An arginine projects from a helix near the start of our target, a type II toxin-antitoxin system MqsR family toxin from Bacillales. An aspartate sits one turn away, so a binder meets opposite charges side by side. Our binder is a nanobody, numbered sequentially along its chain rather than by an antibody scheme. Every structure here is computed, and every outcome is a prediction rather than a measurement.

The target: MPRIAEPREIIDFLTAVKHVAARPGGFDLIPRKETLNVLAEHGWGRSFPRTVVRSLTIRNYSHTDADRDRPGEIWVFGTRIQSVSFYIKLKLDRVDGRHMVRCLSFHPEREGMEPLRFPYQVP

The starting nanobody: QVQLVESGGGLVQAGGSLRLSCVVSGSISGILNVGWYRQAPGKQRELVAAIDVDGVTYYVDSVKGRFTISKDNAKKTVYLQMNSLKPEDTADYFCNLAIFSETIKHVWGQGTQVTVSS

Folding the sequences together gives this model.
């Protein structure tokens, strides 16, 4: 069951993500079918998701899930790109002694997915 | 070592204004964000406002439109301008610096008391 993080946690997470993603090798786009398909469909390079992630704020936050397979949490955000709601899953991970941002999902929101919530978006 | 020193608190009547300052001193790398928190008697410490290195701000709903967080990088100072103060804003106000190293670490100031009388 997903949780809604407090603003402090979200701000810390996002600012850490932006800090780590600015480093060489700090951003890892997981090559999932849906993610690669949407990049190809729009002619976007694999660096485009990093650019979007760097622009996220607490207003884009949806919810936080436990990673069922590994330690840590998965942070879900949403943003509109060309009038389409995108579903973005991020994890701040540590591999071989180095921090990196895992972008686990970057694709349009679809029916049957856990809905985007936006608890801190001002109407 | 990093140190935070708050100032600018005091006694003010409702409707009045105060400007809090947080001076950051010492050798700093890995700054993520700076926040103002407050704690009223018998309550838990709560985030009031935050600002990141890019200048992106956040405010809790109860202070939106009345409080403004800002920074002066040259002076290594973060400000909280508090306007239209209400008695419910009475609290001890703390500056907080979030730093990324191995993990996210938080540095706290000593606090500055704000008392708003009716």
């Amino acid at each position: 069951m997903p949780r809604i993080a407090e603003p402090r946690e979200i701000i810390d997470f996002l600012t850490a993500v932006k800090h780590v993603a600015a480093r060489p090798g700090g951003f890892d786009l997981i090559p999932r079918k849906e993610t690669l398909n949407v990049l190809a469909e729009h002619g976007w390079g694999r660096s485009f998701p990093r650019t979007v992630v760097r622009s996220l704020t607490i207003r884009n936050y949806s919810h936080t899930d436990a990673d069922r397979d590994r330690p840590g949490e998965i942070w879900v955000f949403g943003t509109r790109i060309q009038s389409v709601s995108f579903y973005i899953k991020l994890k701040l991970d540590r591999v071989d002694g180095r921090h990196m941002v895992r972008c686990l999902s970057f694709h349009p929101e679809r029916e049957g997915m856990e809905p985007l919530r936006f608890p801190y978006q001002v109407p | 070592q990093v140190q935070l020193v708050e100032s600018g608190g005091g006694l003010v009547q409702a409707g009045g204004s105060l400007r809090l300052s947080c001076v950051v001193s010492g050798s700093i790398s890995g700054i993520l964000n700076v926040g103002w928190y407050r704690q009223a008697p018998g309550k838990q410490r709560e985030l009031v406002a935050a600002i990141d290195v890019d200048g992106v701000t956040y405010y809790v709903d109860s202070v939106k439109g009345r409080f403004t967080i800002s920074k002066d990088n040259a002076k290594k100072t973060v400000y909280l301008q508090m306007n239209s103060l209400k008695p419910e804003d009475t609290a001890d106000y703390f500056c907080n610096l979030a730093i990324f190293s191995e993990t996210i670490k938080h540095v706290w100031g000593q606090g500055t008391q704000v008392t708003v009388s009716s």

Each round changes the incumbent, the best nanobody so far, and only an improvement is carried forward.

Q: Can you tell me whether Ile104 to Trp, in CDR3, improves or worsens binding?

A: It worsens predicted binding. Both side chains rest on target Asp12 and Ala16, but binder Leu32 now loses target Thr15, Ala16 and His19, despite gains elsewhere. The larger ring may crowd that shared stretch of helix.

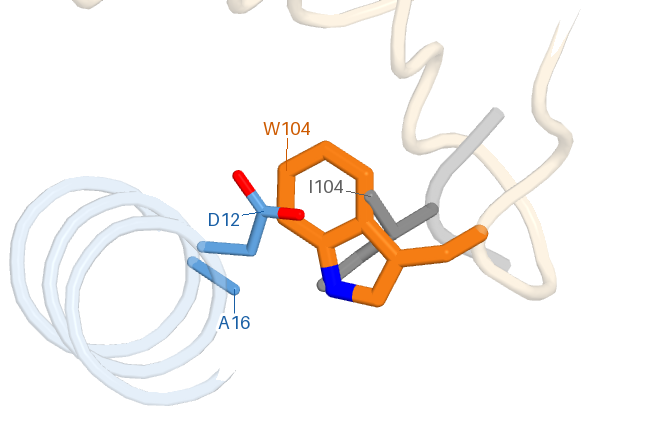
Ile104 to Trp, with the old side chain gray, the new one orange, and target Asp12 and Ala16 blue. Each close-up shows one of several predicted models, with close polar atoms joined by dashes; some don't hold up in repeat predictions, and the text doesn't count them.

Q: Are Asn33 to Asp in CDR1, with Phe100 to Leu and Glu102 to Pro in CDR3, harmful or helpful?

A: Harmful, the prediction says. Asp33 forms a salt bridge with target Arg8, but gives up hydrogen bonds to target Asp12 and Thr15 and puts a negative charge beside Asp12. Leu100 keeps target His99 while losing Ala16, His19 and Val20. Pro102 retains a backbone hydrogen bond to that histidine. We cannot separate their effects.

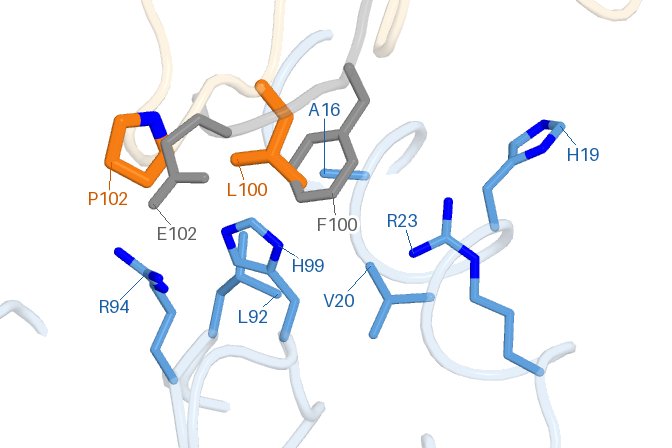
Phe100 to Leu and Glu102 to Pro near target Ala16, His19, Val20, Arg94 and His99.

Q: Does Asp52 to Tyr, in CDR2, hurt or help?

A: It hurts predicted binding badly. Asp52 lies against target Thr15, whereas the variant cannot be placed reliably. Perhaps an aromatic ring has no room here.

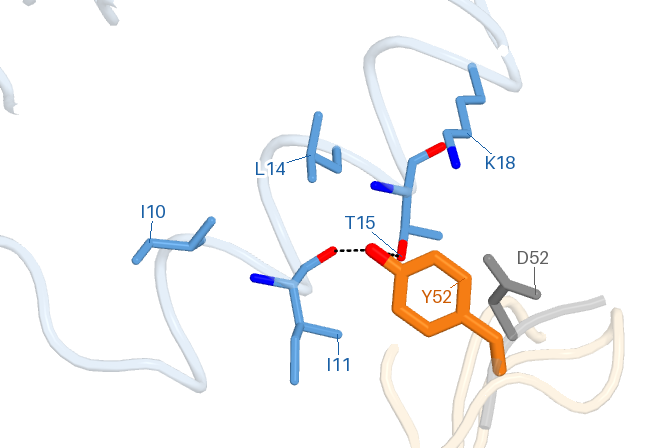
Asp52 to Tyr beside target Ile11, Leu14, Thr15 and Lys18.

Q: What would you expect from Phe100 to Glu, Glu102 to Trp and His106 to Arg, all in CDR3?

A: Expect much weaker binding. In the incumbent, Phe100 covers target Ala16, His19, Val20 and His99, while His106 hydrogen-bonds to target Arg8 and Asp12. The variant has no dependable pose. Putting a charge on that partly greasy patch is one plausible cause.

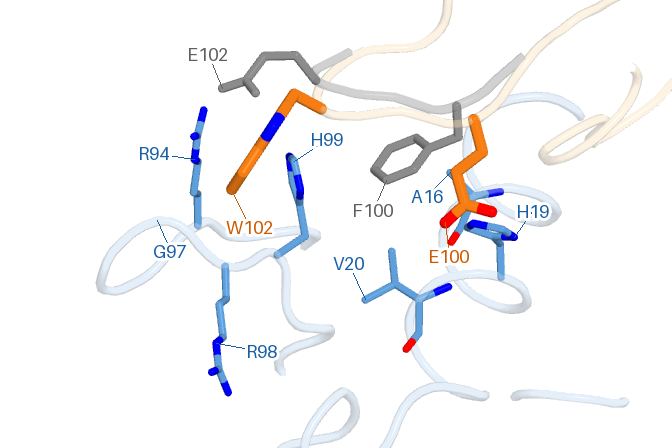
Phe100 to Glu and Glu102 to Trp, laid onto the earlier pose, near target Val20, Arg94 and His99.

Q: Would a variant with Leu32 to Ser, Asn33 to Thr and Glu102 to Pro bind more weakly than the incumbent, or more strongly?

A: Much more weakly, by prediction. Leu32 in CDR1 covers target Thr15, Ala16 and His19, but serine only grazes Thr15. Thr33 keeps the hydrogen bond to target Thr15 without the one to Asp12, and Pro102 scarcely reaches target His99. The nanobody shifts, and new salt bridges from CDR2 apparently fail to compensate.

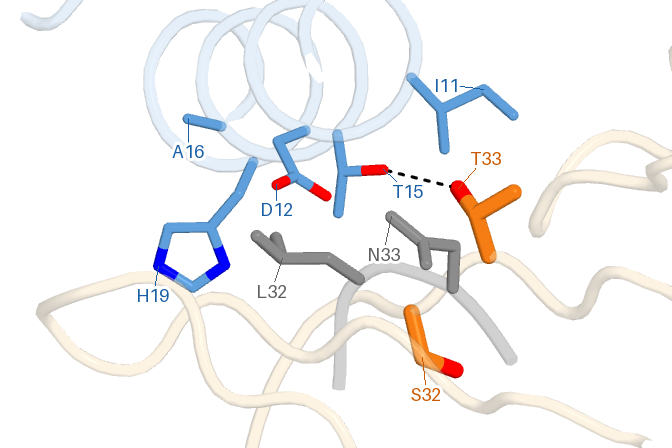
Asn33 to Thr and Leu32 to Ser along target Ile11, Asp12, Thr15, Ala16 and His19.

Q: Does Asn33 to Thr alone improve or worsen binding?

A: It improves predicted binding and enters the incumbent. Asparagine hydrogen-bonds to target Asp12 and Thr15; threonine bonds to Arg8 and Asp12 and nestles against Thr15. Binder Tyr37, Leu47 and Asn96 also gain contacts with target Arg8, though some packing on target His19 goes. The compact side chain may let the nanobody settle around the arginine. Notice how its companions masked this benefit last round.

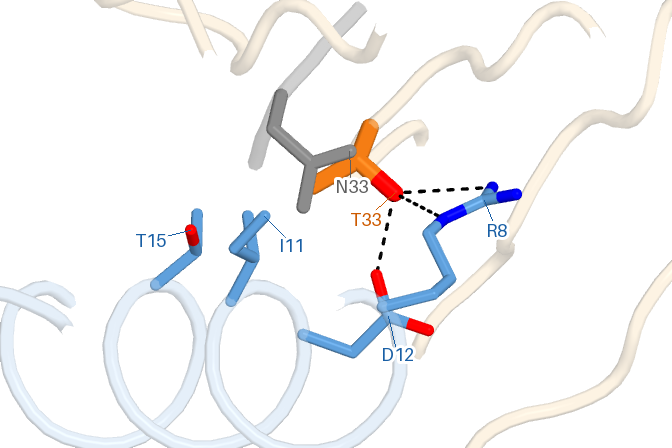
Asn33 to Thr among target Arg8, Ile11, Asp12 and Thr15.

Q: Is Ser101 to Arg, in CDR3, harmful or helpful?

A: Neither, as modelled, so serine stays. Both residues hydrogen-bond to target His99 through the backbone, which probably makes the side chain unimportant.

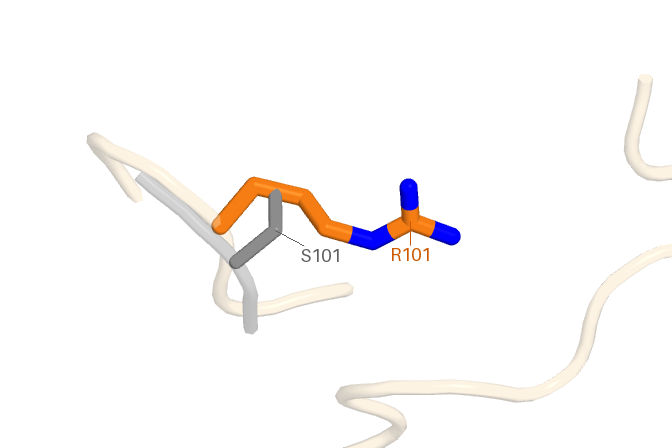
Ser101 to Arg, with no target residue near enough to draw.

Q: Do Gly35 to Leu, Asp52 to Glu and Leu97 to Ser, one in each CDR, hurt or help?

A: They hurt predicted binding. Leu35 reaches target Ile11, Glu52 leaves target Thr15 for Thr57 and the backbone of Ile58, and Ser97 loses a faint touch on target Arg8. The pose moves, costing binder Leu32 its packing and binder Thr33 its bond to that arginine. Added bulk may be displacing the nanobody.

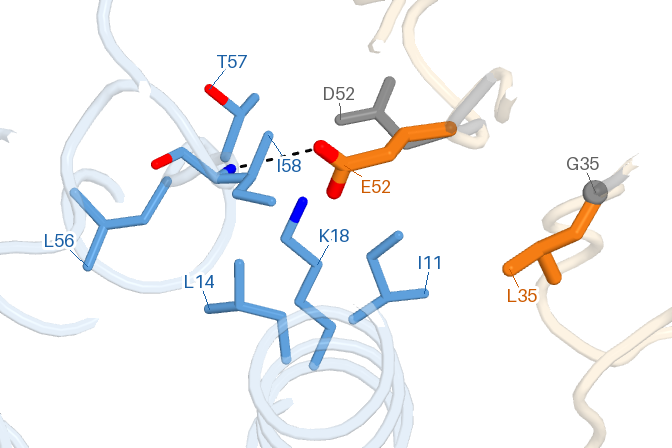
Asp52 to Glu and Gly35 to Leu near target Ile11, Thr57 and Ile58, with the old binder laid onto the new pose.

Q: What would you expect from Thr33 to Glu?

A: Expect far weaker binding. Threonine bonds to both target Arg8 and Asp12, while glutamate yields no trustworthy complex. A longer, negative side chain probably suffers from crowding and from repulsion by Asp12.

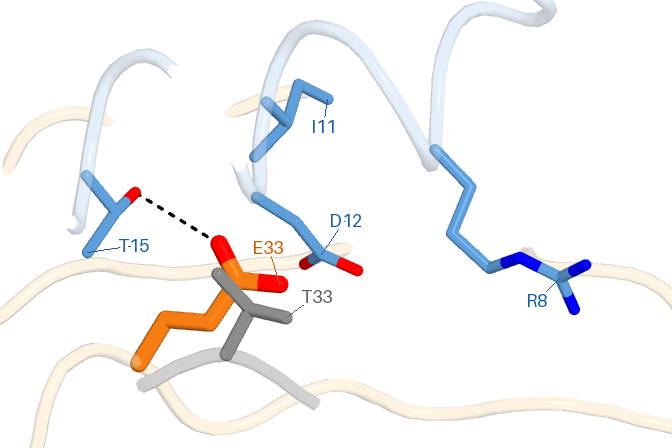
Thr33 to Glu beside target Arg8, Ile11, Asp12 and Thr15.

Q: Would Asp54 to Gly, Tyr58 to Val and His106 to Lys make binding weaker or stronger?

A: Much weaker, the model says. In CDR2, position 54 has no steady contact either way, but Tyr58 spans target Pro7, Ile11 and Ile58, and valine keeps only Ile11. Lys106 turns a hydrogen bond with target Asp12 into a salt bridge. Pairing charges does not rescue this set, possibly because so much packing disappears.

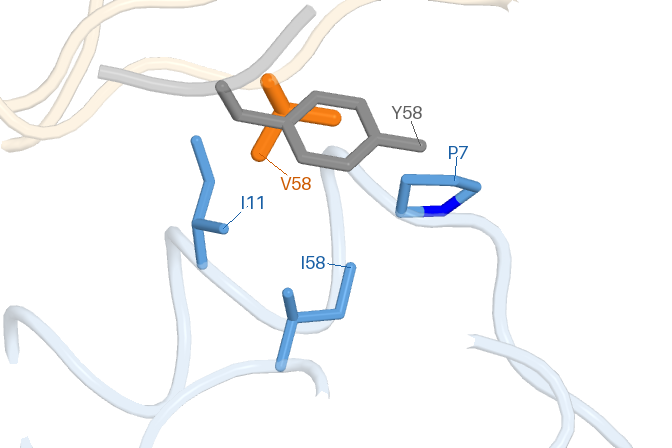
Tyr58 to Val against target Pro7, Ile11 and Ile58.

Q: Can you tell me whether Val34 to Glu, Val53 to Tyr and His106 to Asn improve or worsen binding?

A: They greatly worsen predicted binding. Position 34 in CDR1 only brushes target Arg8, before and after. Val53 in CDR2 leans on target His19, which tyrosine abandons for a slight touch on Thr15. Asn106 loses the bond to target Asp12, and binder Asn96 loses its backbone bond to target Arg8. Any of these losses could matter.

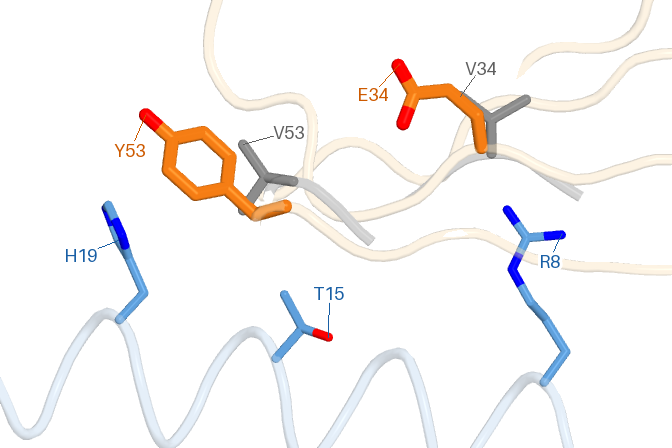
Val53 to Tyr and Val34 to Glu near target Arg8, Thr15 and His19.

Q: Are Asp52 to His, Tyr58 to Met and His106 to Glu harmful or helpful?

A: Very harmful, by prediction, and no convincing arrangement emerges. We can only reason from the old contacts: a ring arrives beside target Thr15, another leaves target Pro7 and Ile11, and an acid replaces a partner of the acidic target Asp12.

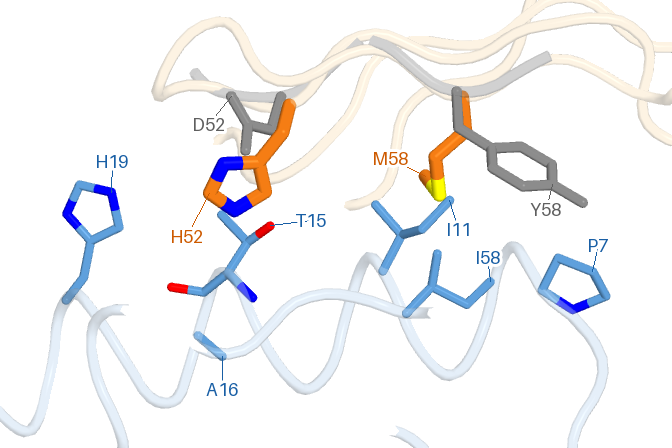
Tyr58 to Met and Asp52 to His, laid onto the earlier pose, near target Pro7, Ile11, Thr15 and Ile58.

Q: Would you say Val34 to Phe, Asn96 to Gln and His106 to Asn hurt or help?

A: They hurt predicted binding severely. Asn96 in CDR3 and His106 hydrogen-bond to target Arg8 and Asp12 respectively, and altering their reach may disturb both contacts. The variant's placement is too uncertain to check this.

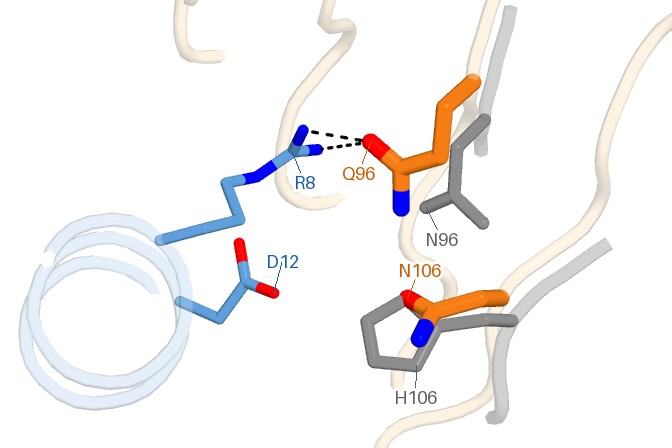
Asn96 to Gln and His106 to Asn beside target Arg8 and Asp12.

Q: What would you expect from Ser101 to Ala?

A: Expect roughly unchanged binding, so the incumbent stands. The backbone bond to target His99 survives, suggesting that serine's hydroxyl contributes little.

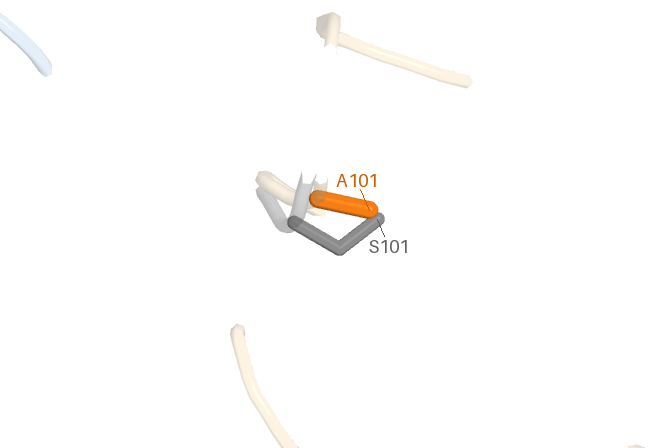
Ser101 to Ala, with no target residue within drawing distance.

Q: Would a variant with Asn96 to Asp, Leu97 to Tyr and Phe100 to Leu bind more weakly or more strongly?

A: More strongly, by prediction, and all three join the incumbent. Asp96 converts a side-chain hydrogen bond with target Arg8 into a salt bridge, while Tyr97, like leucine, merely skims that arginine. Leu100 keeps target His99 but gives up Ala16, Val20 and Leu92. The salt bridge is a tempting explanation, but this round isolates no single change.

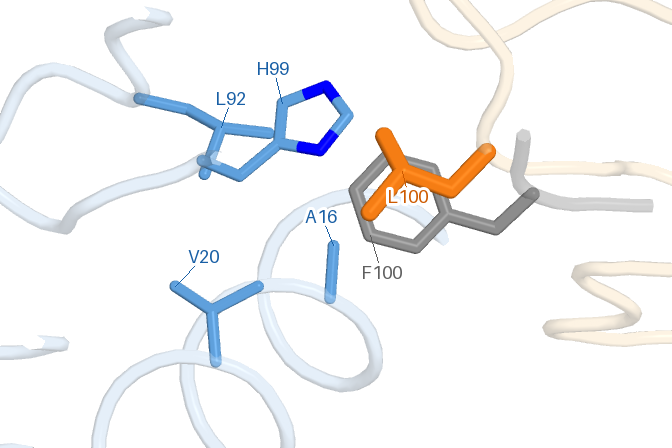
Phe100 to Leu among target Ala16, Val20, Leu92 and His99.

Q: Does Asp96 to Asn, a reversal, improve or worsen binding?

A: Neither; it looks neutral in the prediction, and Asp96 stays. The salt bridge to target Arg8 becomes a hydrogen bond again, with the backbone bond intact. The previous gain therefore probably comes from Tyr97, Leu100 or both, though their contacts do not explain it.

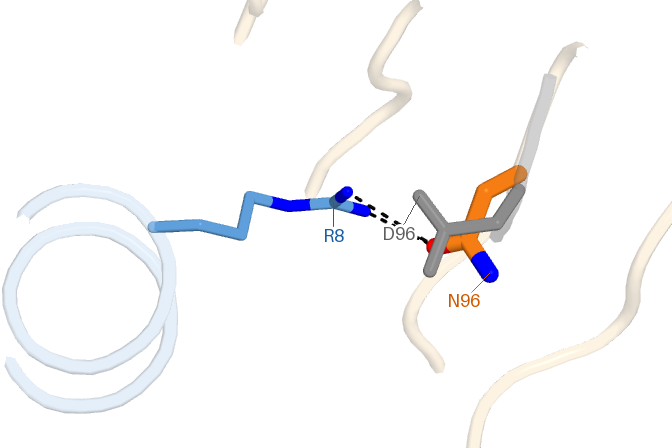
Asp96 to Asn beside target Arg8.

Q: Are Val34 to His, Asp52 to Thr and Ser101 to Arg harmful or helpful?

A: Helpful, as computed, and the incumbent takes all three. His34 still hardly meets target Arg8, Thr52 trades packing on target Thr15 for light touches on Ile11 and Thr15, and Arg101 keeps the backbone bond to target His99. Elsewhere, binder Thr33 swaps target Ile11 for Thr15, binder Leu100 gains target Leu92, and binder Asp96 loses its backbone bond. Arg101 was neutral alone, which points tentatively to positions 34 and 52.

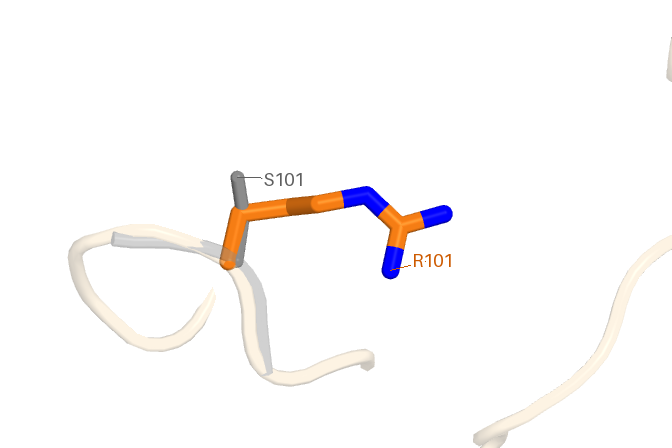
Ser101 to Arg, with no target residue close enough to appear.

Q: Does Thr33 to Ala hurt or help?

A: Neither, the model says, so threonine remains. Alanine loses the hydrogen bond to target Asp12 but bonds to target Arg8 through the backbone, while binder Ala98 gains contact with Asp12. Small size may thus matter more here than the hydroxyl.

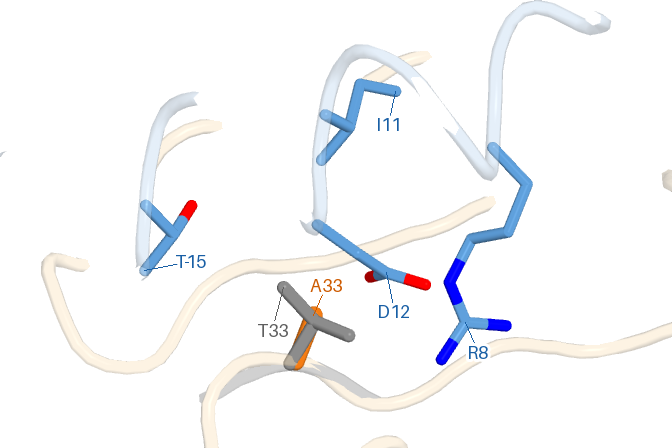
Thr33 to Ala among target Arg8, Ile11, Asp12 and Thr15.

The best design comes from round seventeen and is predicted to bind far better than the start, with a confidently modelled interface. It carries Asn33 to Thr, Val34 to His, Asp52 to Thr, Asn96 to Asp, Leu97 to Tyr, Phe100 to Leu and Ser101 to Arg.

Its sequence: QVQLVESGGGLVQAGGSLRLSCVVSGSISGILTHGWYRQAPGKQRELVAAITVDGVTYYVDSVKGRFTISKDNAKKTVYLQMNSLKPEDTADYFCDYAILRETIKHVWGQGTQVTVSS

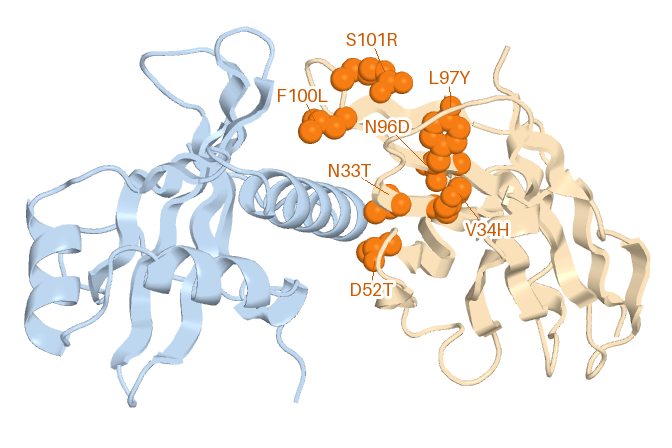
The whole final complex, with the target pale blue, the binder pale orange and side chains that differ from the start as orange spheres.

So what does this target want? The predictions favor a binder that gathers around target Arg8 and Asp12. Binder position 33 should be small, either threonine or alanine. Framework Tyr37 and Leu47 flank the arginine, and aspartate or asparagine serves about equally at binder position 96. Binder His106 touches both target residues and seems worth keeping: every variant replacing it fares far worse, although none changes it alone.

Around that centre, the predictions favor keeping binder Leu32 on target Thr15 and Ala16, and binder Tyr58 on target Pro7 and Ile11. Near target His99, they favor a hydrophobic residue such as leucine at binder position 100 and a backbone hydrogen bond from 101, where the side chain can vary. They argue against acids at binder position 33, large residues at 52 and tryptophan at 104, and they give little reason to trade established packing for a new salt bridge.